# Editing an antibody Fv against a cupredoxin

The target is a cupredoxin family copper-binding protein from Alphaproteobacteria.

Target sequence: MAGADATAKIDNFTFEPATLTVKTGTTVTWINEDDIPHTVVATNKAFRSKALDTDDKFSFTFTTPGSYEYFCSLHPHMKATVVVQ

Starting Fv, with VH and VL each numbered sequentially: VH: EVQLQESGPSLVKPSQTLSLTCSVTGDSITEDAYSWIRKFPGNKLEYMGYIIGDKPPKYHPSLKSRISITRDTSKNQHYLQLSSVTTEDTATYYCANSTLEYWGEGTLVTVSA VL: DIVLTQSPATLSVTPGDSVSLSCRASQSVSNLLHWYQQKSHESPRLLIKYASESVSGIPSRFSGSGSGTDFTLSINSVETEDFGMYFCQQALTKFTTFGGGTKLEIK

This is the structural model for those sequences.
């Protein structure tokens, strides 16, 4: 289980890991390792990044337990979940 | 829905700088990221570069010494400059969003003495 | 850059014919291949995304297939409004590239 900080990757049009479980209060940082831009957007609108070019980062601190589905708004088939306990 | 419109001179002399404006209106899910593409006579499409938010623009290596892409967020516009043009730069110039789903109407720029 | 080779360069057909347009990539692009239509004096119009996904507002007679290096755009029963240029685009790399196009024209 991730601690106060956790990392997710965007690589090969995929969010890694597909499911990330963290504790309430954890800051998750996404880094785009792909050659083209991506976004990180919650389906429930809890967070929405700007376009992230190669090596750009987006961070969000999860203060409320729950399951947060998210996707890339530029490539909507790219989906993943953060589970906050 | 995003709408894009190119504007600028249709005739440019060799060795001068080609300058174009892209005006963006309407709703946009990709309003932070915009591209420039050109189509040469003979239907060859060339991706020129892009700008995302406040970040430095990125340019295709074949153009990097001659191209400048900038933006003015208060006017919701972004700009293309291409210096030291030759007749080989004659093309229809398009602006588009980052996924190339929304394109401007295009503007033909002719480089001629 | 990734080179996309489209064939044939020109395809002459009668309305009602069914046709296939080919796009080959110089290296694998997975399913990151999109198809565009461009009619005279118009901007490109997205037809198919991710090799085979439909695009809202595009007639169902357009379909795509393929993965890796070989891709096909199929048009079932060509209509007169379909004549024009067709381009493929790879979206794997930062500076995307396009094929040279196939001109679909009336026989």
């Amino acid at each position: 289980m991730a601690g106060a900080d956790a990392t997710a990757k965007i690589d090969n049009f995929t969010f890694e890991p597909a499911t990330l479980t963290v504790k309430t209060g954890t800051t998750v940082t996404w880094i785009n390792e792909d050659d083209i831009p991506h976004t990180v957007v919650a389906t429930n609108k809890a967070f929405r990044s700007k376009a992230l070019d190669t090596d750009d980062k987006f961070s969000f601190t999860f203060t409320t337990p729950g399951s947060y589905e998210y996707f890339c708004s530029l490539h909507p088939h790219m989906k993943a979940t953060v589970v906050v306990q | 829905e995003v709408q894009l419109q190119e504007s600028g001179p249709s005739l440019v002399k060799p060795s001068q700088t080609l300058s174009l404006t892209c005006s963006v209106t309407g709703d946009s899910i990709t309003e932070d990221a915009y591209s420039w593409i050109r189509k040469f006579p003979g239907n060859k499409l060339e991706y020129m570069g892009y700008i995302i938010g406040d970040k430095p623009p990125k340019y295709h290596p074949s153009l990097k010494s001659r191209i400048s892409i900038t933006r003015d967020t208060s006017k919701n516009q972004h700009y293309l400059q291409l210096s030291s043009v030759t007749t080989e730069d004659t093309a229809t110039y398009y602006c588009a969003n980052s996924t190339l789903e929304y394109w401007g109407e295009g503007t033909l720029v002719t480089v001629s003495a | 850059d990734i080179v996309l080779t489209q064939s044939p360069a020109t395809l002459s057909v009668t309305p009602g014919d069914s046709v296939s347009l080919s796009c080959r990539a110089s290296q694998s692009v997975s399913n990151l291949l999109h198809w565009y239509q461009q009619k005279s004096h118009e901007s490109p119009r997205l037809l198919i995304k991710y090799a085979s996904e439909s695009v809202s507002g595009i007639p169902s007679r357009f379909s795509g297939s393929g993965s890796g290096t070989d891709f096909t755009l199929s048009i079932n029963s060509v209509e007169t409004e379909d004549f024009g240029m067709y381009f493929c685009q790879q979206a794997l790399t930062k500076f995307t590239t396009f094929g040279g196009g196939t001109k679909l024209e009336i026989k």

Every gain, loss and tie described here is a computational estimate, as is every structure, and none has been measured.

## VH E31V/I52V/S98F

What happens when VH E31V/I52V/S98F changes a residue in each heavy-chain CDR? The calculation favors this mutant over the starting design.

In CDR-H3, VH S98 only grazes target L74, whereas F98 packs against target I36, P37 and L74, a nonpolar patch that suits an aromatic ring. In CDR-H2, the shorter VH V52 keeps the contacts with target P37 and A51 but gives up D53. In CDR-H1, VH V31 brushes target A51, where E31 had no steady partner. VH Y50 also gains packing with target P37.

Covering the nonpolar patch is a plausible source of the gain, though the edits are not tested separately. All three are carried forward in the template, the best design so far.

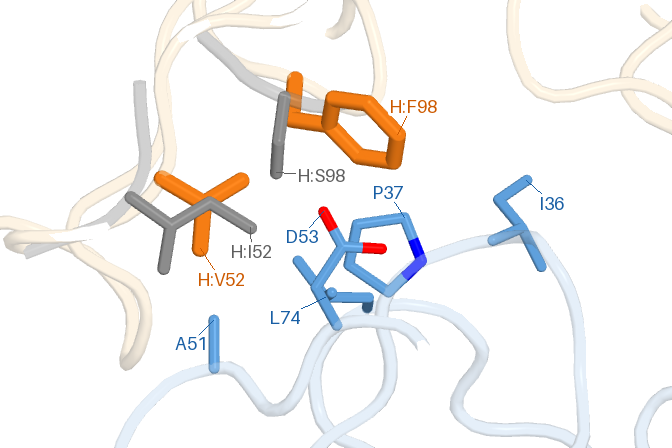
VH I52V and S98F with target I36, P37, A51, D53 and L74, showing old side chains in gray, new ones in orange and target residues in blue. Here and below, any dashes link polar atoms that lie close in one sampled model; the description keeps to bonds found in a majority of the models.

## VH F98Y / VL K94Q

How does the design respond to VH F98Y, which adds a hydroxyl, and VL K94Q, which removes a charge from CDR-L3? It scores about level with the template.

VH Y98 still rests on target P37 and L74 but loses I36. VL Q94 packs against that same I36, while K94 only skims target D35 and I36 in this template. One contact may be making up for the other. Neither edit is kept.

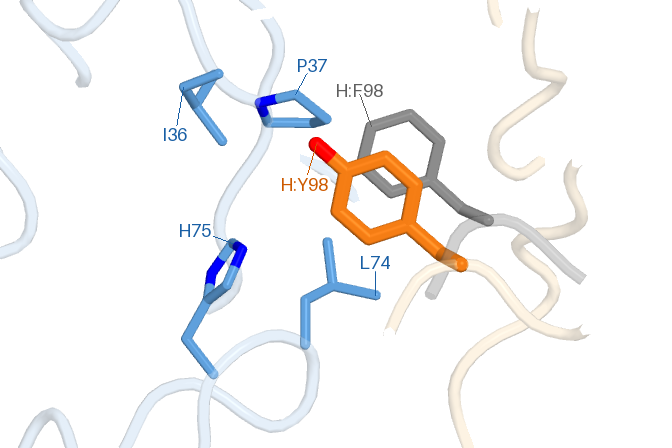
VH F98Y with target I36, P37, L74 and H75.

## VH V31P/Y50N/F98E

What does VH V31P/Y50N/F98E do by replacing a valine with proline and two aromatics with polar residues? This mutant comes out far behind in the prediction.

It has no reliable docked arrangement, so only the old contacts can guide us. VH Y50 packs against target P37 and hydrogen-bonds to D53, and asparagine is probably too short to do both. VH E98 would bring a charge to the nonpolar patch that F98 covers. Proline also restricts the backbone at VH 31, next to target A51. Any of these could contribute, and the template stands.

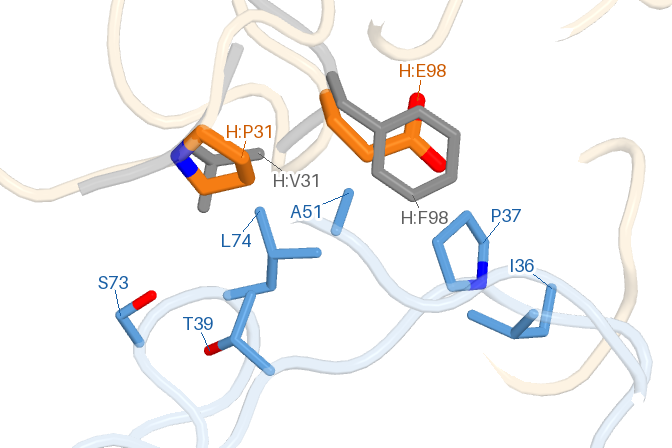
VH V31P and F98E with target I36, P37, T39, A51, S73 and L74.

## VH D32N/K55R

What follows from VH D32N/K55R, which neutralizes an acid in CDR-H1 and exchanges one base for another in CDR-H2? The mutant is predicted to bind more tightly.

VH K55 already forms a salt bridge with target D56. R55 keeps it and also packs against that residue, as the broad guanidinium group is well shaped to do. VH D32 has no steady contact in the template, and N32 lightly touches target R48. Elsewhere, VH V31 gains a backbone-to-backbone hydrogen bond with target A51, and VL K94 settles against target I36.

The gain may come from either edit or from these adjustments around them. Both edits join the template.

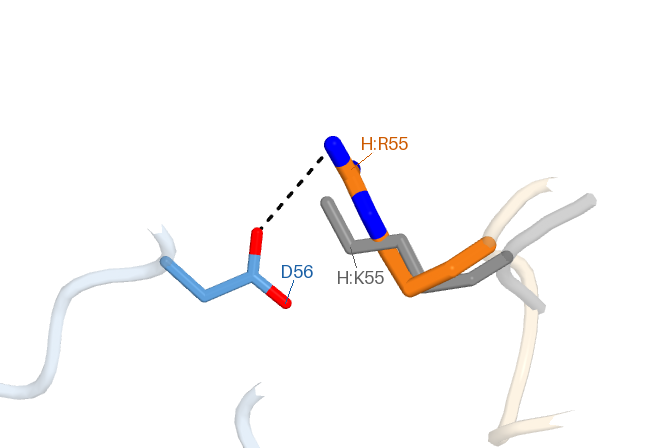
VH K55R with target D56.

## VH Y50L/F98P / VL N31H

How does the Fv fare with VH Y50L/F98P alongside VL N31H in CDR-L1? The calculation strongly disfavors it.

No trustworthy pose emerges. Leucine at VH 50 cannot supply the tyrosine's hydrogen bond to target D53. Proline at VH 98 removes the ring lying on target I36 and P37 and may reshape CDR-H3. VL N31 has only a glancing contact with target H77, and the effect of histidine there is unknown.

Both mutants that replace VH Y50 and F98 together fall far behind, which suggests that at least one of these rings matters. The template is unchanged.

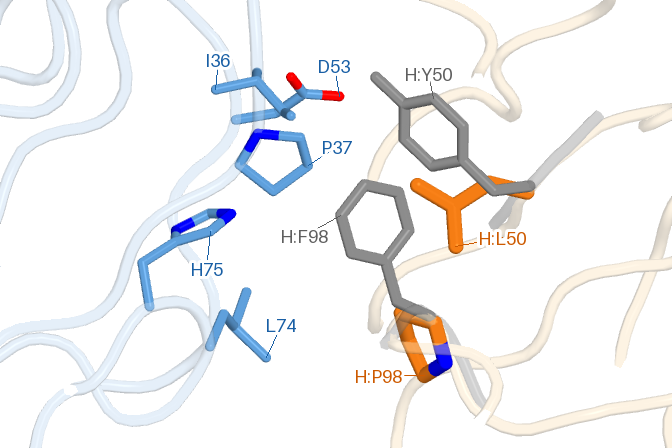
VH F98P and Y50L laid onto the template's pose, with target I36, P37, D53, L74 and H75.

## VH T30I/V52T/R55Y

What is the effect of VH T30I/V52T/R55Y, which alters polarity at two small side chains and replaces arginine with an aromatic? The prediction is essentially a tie.

VH I30 grazes target K50 just as T30 does. VH T52, similar in shape to valine, preserves the packing with target P37 and A51. VH Y55 loses the salt bridge to target D56 but still lies against it. Packing by a large side chain may therefore stand in for the charge pair, unless the other edits mask a loss. None of the three is adopted.

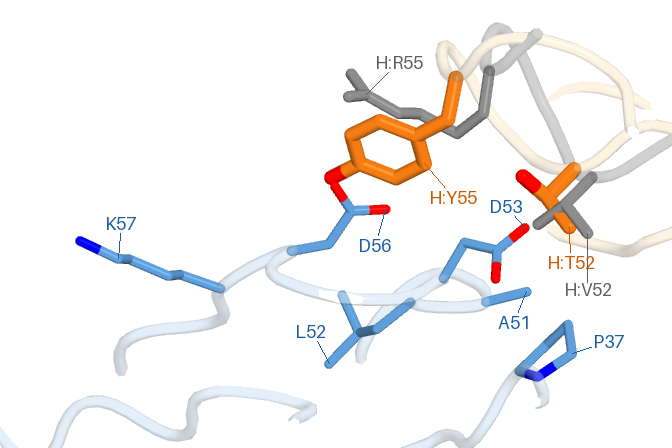
VH R55Y and V52T with target P37, A51, L52, D53, D56 and K57.

## VL K94F

What happens when VL K94F alone puts an aromatic ring in CDR-L3? The mutant scores far below the template.

VL K94 now packs against target D35 and I36 and forms a salt bridge with D35. With phenylalanine, the complex cannot be modelled with confidence. Lost charge seems an incomplete explanation, since glutamine was tolerated here in an earlier pair of edits. More likely, a rigid, bulky, nonpolar ring fits poorly beside the aspartate. Lysine stays.

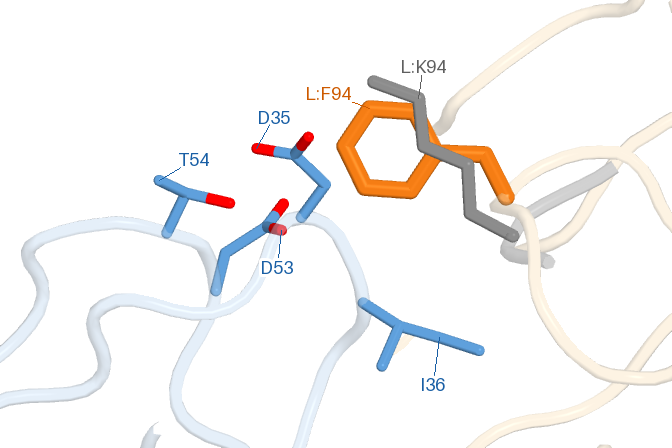
VL K94F with target D35, I36, D53 and T54.

## VL L32F

What happens when VL L32F alone puts an aromatic ring in CDR-L1? The mutant scores far above the template.

Both VL L32 and F32 pack against target F13, so the change of partners usually looked for is absent and the contacts alone do not explain the gain. A reasonable inference is that phenylalanine offers the target's ring a broader, flatter surface than branched leucine does. Because this is a single edit, the credit belongs to it, and VL F32 enters the template.

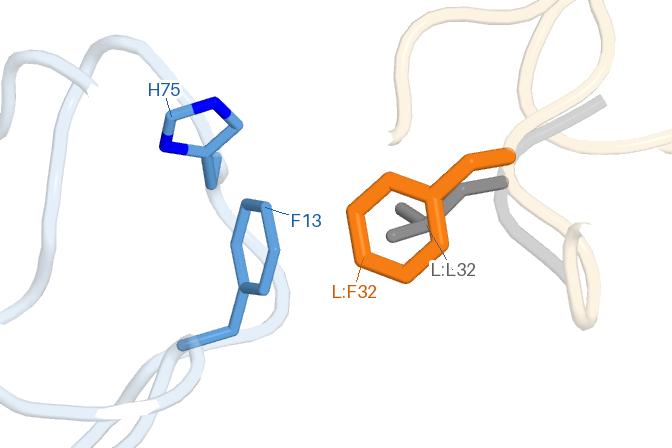
VL L32F with target F13 and H75.

## VH R55H/K58L / VL L92R

Where does the design land when VH R55H/K58L removes two positive charges from CDR-H2 and VL L92R adds one to CDR-L3? It is predicted to bind much more weakly.

VH H55 packs against target D53 and D56 and hydrogen-bonds to D56, but the salt bridge is gone. VH L58 has no steady contact, whereas K58 pairs with target D53. VL R92 keeps the leucine's packing with target F13 and adds a hydrogen bond to N12. Packing is also lost between VH Y50 and target D53, VL Y50 and target P76, and VL K94 and target I36.

The new hydrogen bonds do not rescue the mutant. Leaving both aspartates without their salt bridges is a plausible cause, though VL R92 may share the blame. These edits are dropped.

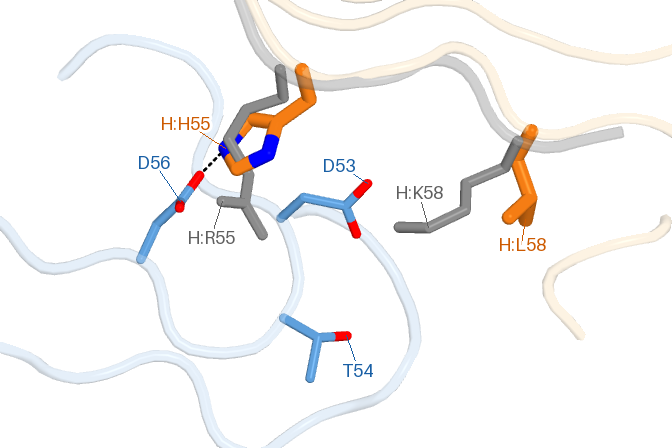
VH R55H and K58L with target D53, T54 and D56.

## VH R55N / VL F32L

How do VH R55N and a return to leucine through VL F32L compare with the template? The pair comes out behind in the prediction.

VH N55 makes a hydrogen bond to target D56 in place of arginine's packing and salt bridge, and VH Y50 loses its packing with target D53. VL L32 still contacts target F13, but it undoes an edit that was strongly favored alone. That reversal could account for the decline, so little can be concluded about asparagine. The template keeps VH R55 and VL F32.

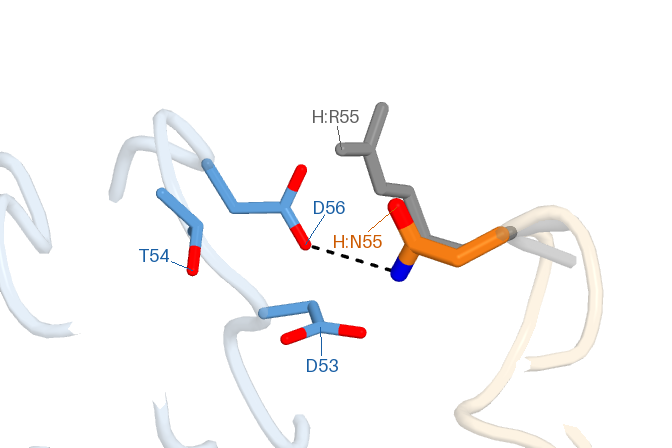
VH R55N with target D53, T54 and D56.

## VH G53A/T99V

What comes of VH G53A/T99V, two small nonpolar substitutions in CDR-H2 and CDR-H3? The calculation favors them.

VH V99 packs against target L74 as T99 does, but presents a methyl group in place of a hydroxyl, which should suit a leucine partner. VH G53 has no steady contact, while A53 lightly meets target K50 and A51. Next door, VH D54 gains a salt bridge with target K50, perhaps because alanine steadies the loop. The contributions cannot be separated, and both edits are carried forward.

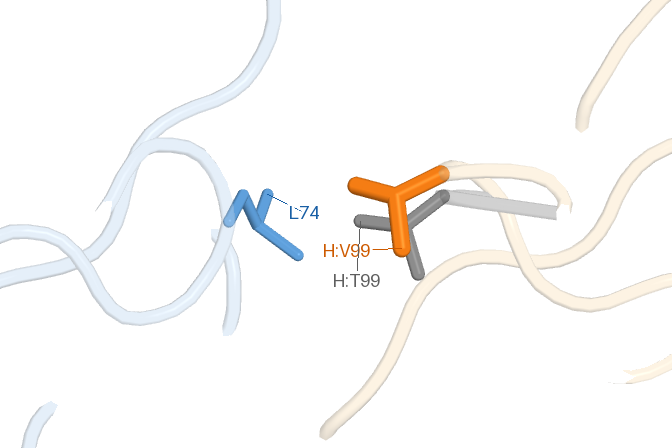
VH T99V with target L74.

## VL K94Q

What does VL K94Q do on its own in the current template? It scores about the same.

VL K94 packs against target D35 and I36 and pairs its charge with D35, while Q94 only brushes the two. VH Y50 also loses its hydrogen bond to target D53. The contacts would suggest a decline and do not explain the tie. Together with the phenylalanine result, this implies that a flexible, polar side chain matters more at VL 94 than the charge itself. Lysine is retained.

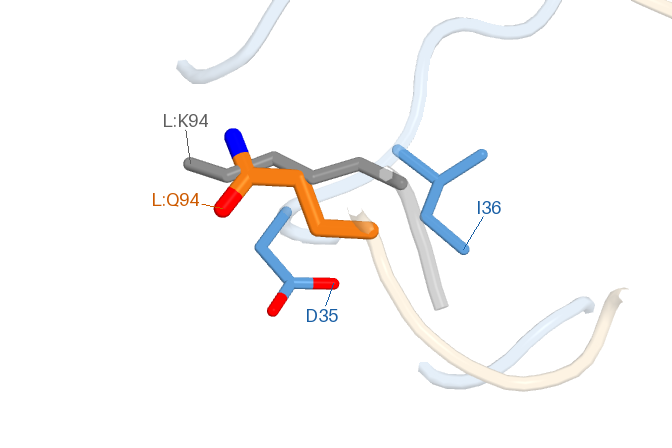
VL K94Q with target D35 and I36.

## VH A53V/R55K / VL Y50N

What results from VH A53V/R55K combined with VL Y50N in CDR-L2? This mutant is strongly disfavored by the calculation.

VH V53 packs against target K50, which alanine only grazes, and VH K55 retains both packing and the salt bridge at target D56. VL N50, however, hardly reaches target H77, against which the tyrosine lies. VL K94 also loses its packing with target I36.

Removing the ring beside the histidine is a likely cost. Yet valine could strain CDR-H2, and lysine reverses part of an earlier gain, so the cause remains open. The template is unchanged.

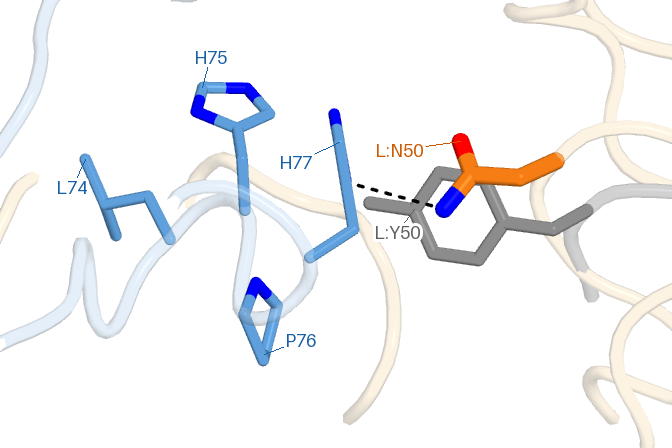
VL Y50N with target L74, H75, P76 and H77.

## VH D54N / VL Y50F

How do two conservative edits, VH D54N and VL Y50F, affect the design? Predicted binding is weaker.

VH N54 gives up the aspartate's salt bridge with target K50 and keeps only a faint contact. VL F50 preserves the packing with target H77 and adds P76. Since the ring still has its partner, the lost salt bridge is the more visible explanation, although a role for the tyrosine hydroxyl cannot be excluded. Neither edit is kept.

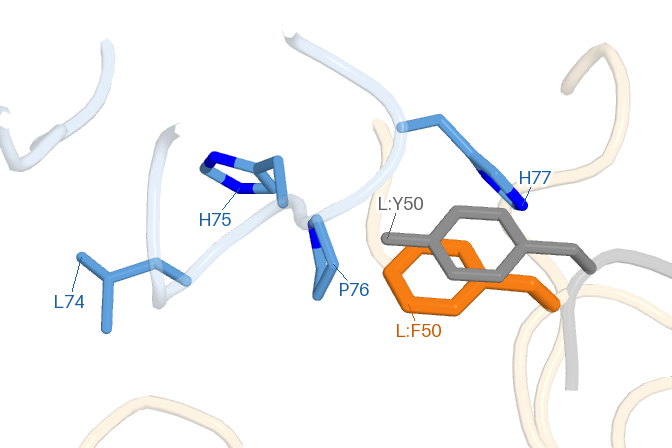
VH D54N's companion edit, VL Y50F, with target L74, H75, P76 and H77.

## VH T30A

What changes when VH T30A trims a side chain in CDR-H1? The prediction shows no appreciable difference.

Threonine and alanine both just skim target K50, as isoleucine did earlier. This position appears to lie at the rim of the interface, where side-chain size has little influence. The template keeps VH T30.

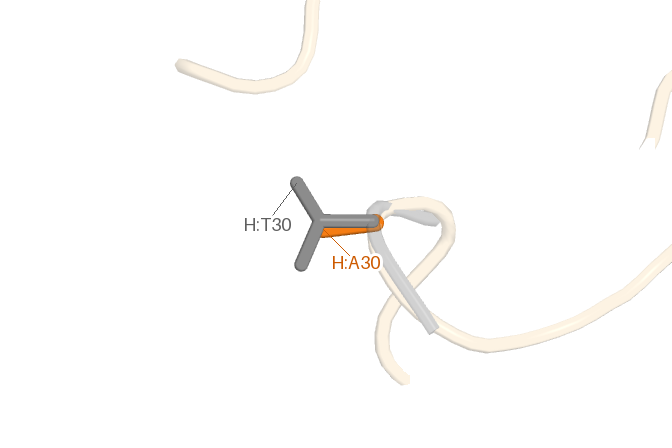
VH T30A, with no target residue close enough to be drawn.

## The resulting design

The best design overall is the template reached with VH G53A/T99V. It carries VH E31V/D32N/I52V/G53A/K55R/S98F/T99V and VL L32F. It comes out far ahead of the starting Fv in the prediction, and its interface is modelled with confidence.

Its sequence is: VH: EVQLQESGPSLVKPSQTLSLTCSVTGDSITVNAYSWIRKFPGNKLEYMGYIVADRPPKYHPSLKSRISITRDTSKNQHYLQLSSVTTEDTATYYCANFVLEYWGEGTLVTVSA VL: DIVLTQSPATLSVTPGDSVSLSCRASQSVSNFLHWYQQKSHESPRLLIKYASESVSGIPSRFSGSGSGTDFTLSINSVETEDFGMYFCQQALTKFTTFGGGTKLEIK

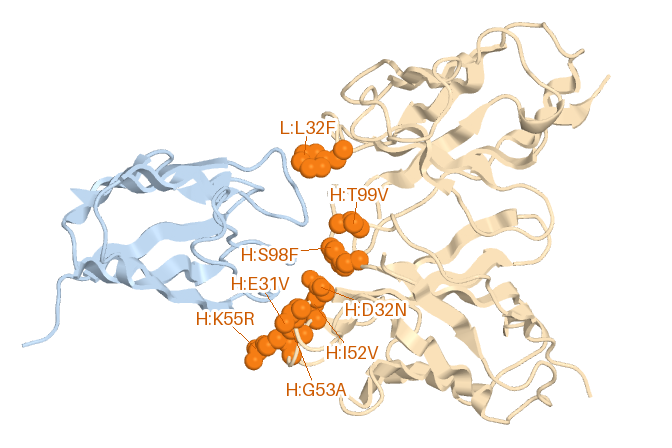
The whole final complex, with the target in pale blue, the binder in pale orange and side chains that differ from the start as orange spheres.

## What this target wants from a binder

The predictions favor aromatic and nonpolar cover for the target's exposed loops. The clearest case is phenylalanine at VL 32 against target F13, which VL L92 also contacts. VH F98 covers target I36 and P37, VH V99 meets L74, and VH V52 fits against P37 and A51. VH Y50 bridges target P37 and D53, while VL Y50 lies against target H77, which also hydrogen-bonds to VL E53. Support for these other positions comes from modelled contacts and combined edits, so it is less direct.

Around this packing, the favored design matches charges: VH D54 with target K50, VH R55 with D56, VH K58 with D53, and VL K94 with D35. Not every pair seems essential, since glutamine at VL 94 is neutral, as is a mutant containing tyrosine at VH 55. VH V31 adds a backbone hydrogen bond to target A51, and VH 30 appears tolerant.

The predictions argue most directly against phenylalanine at VL 94. They also disfavor combinations that strip the rings from VH 50 and 98, shrink VL 50 or VL 32, neutralize VH 54, or remove the positive charges at VH 55 and 58 together.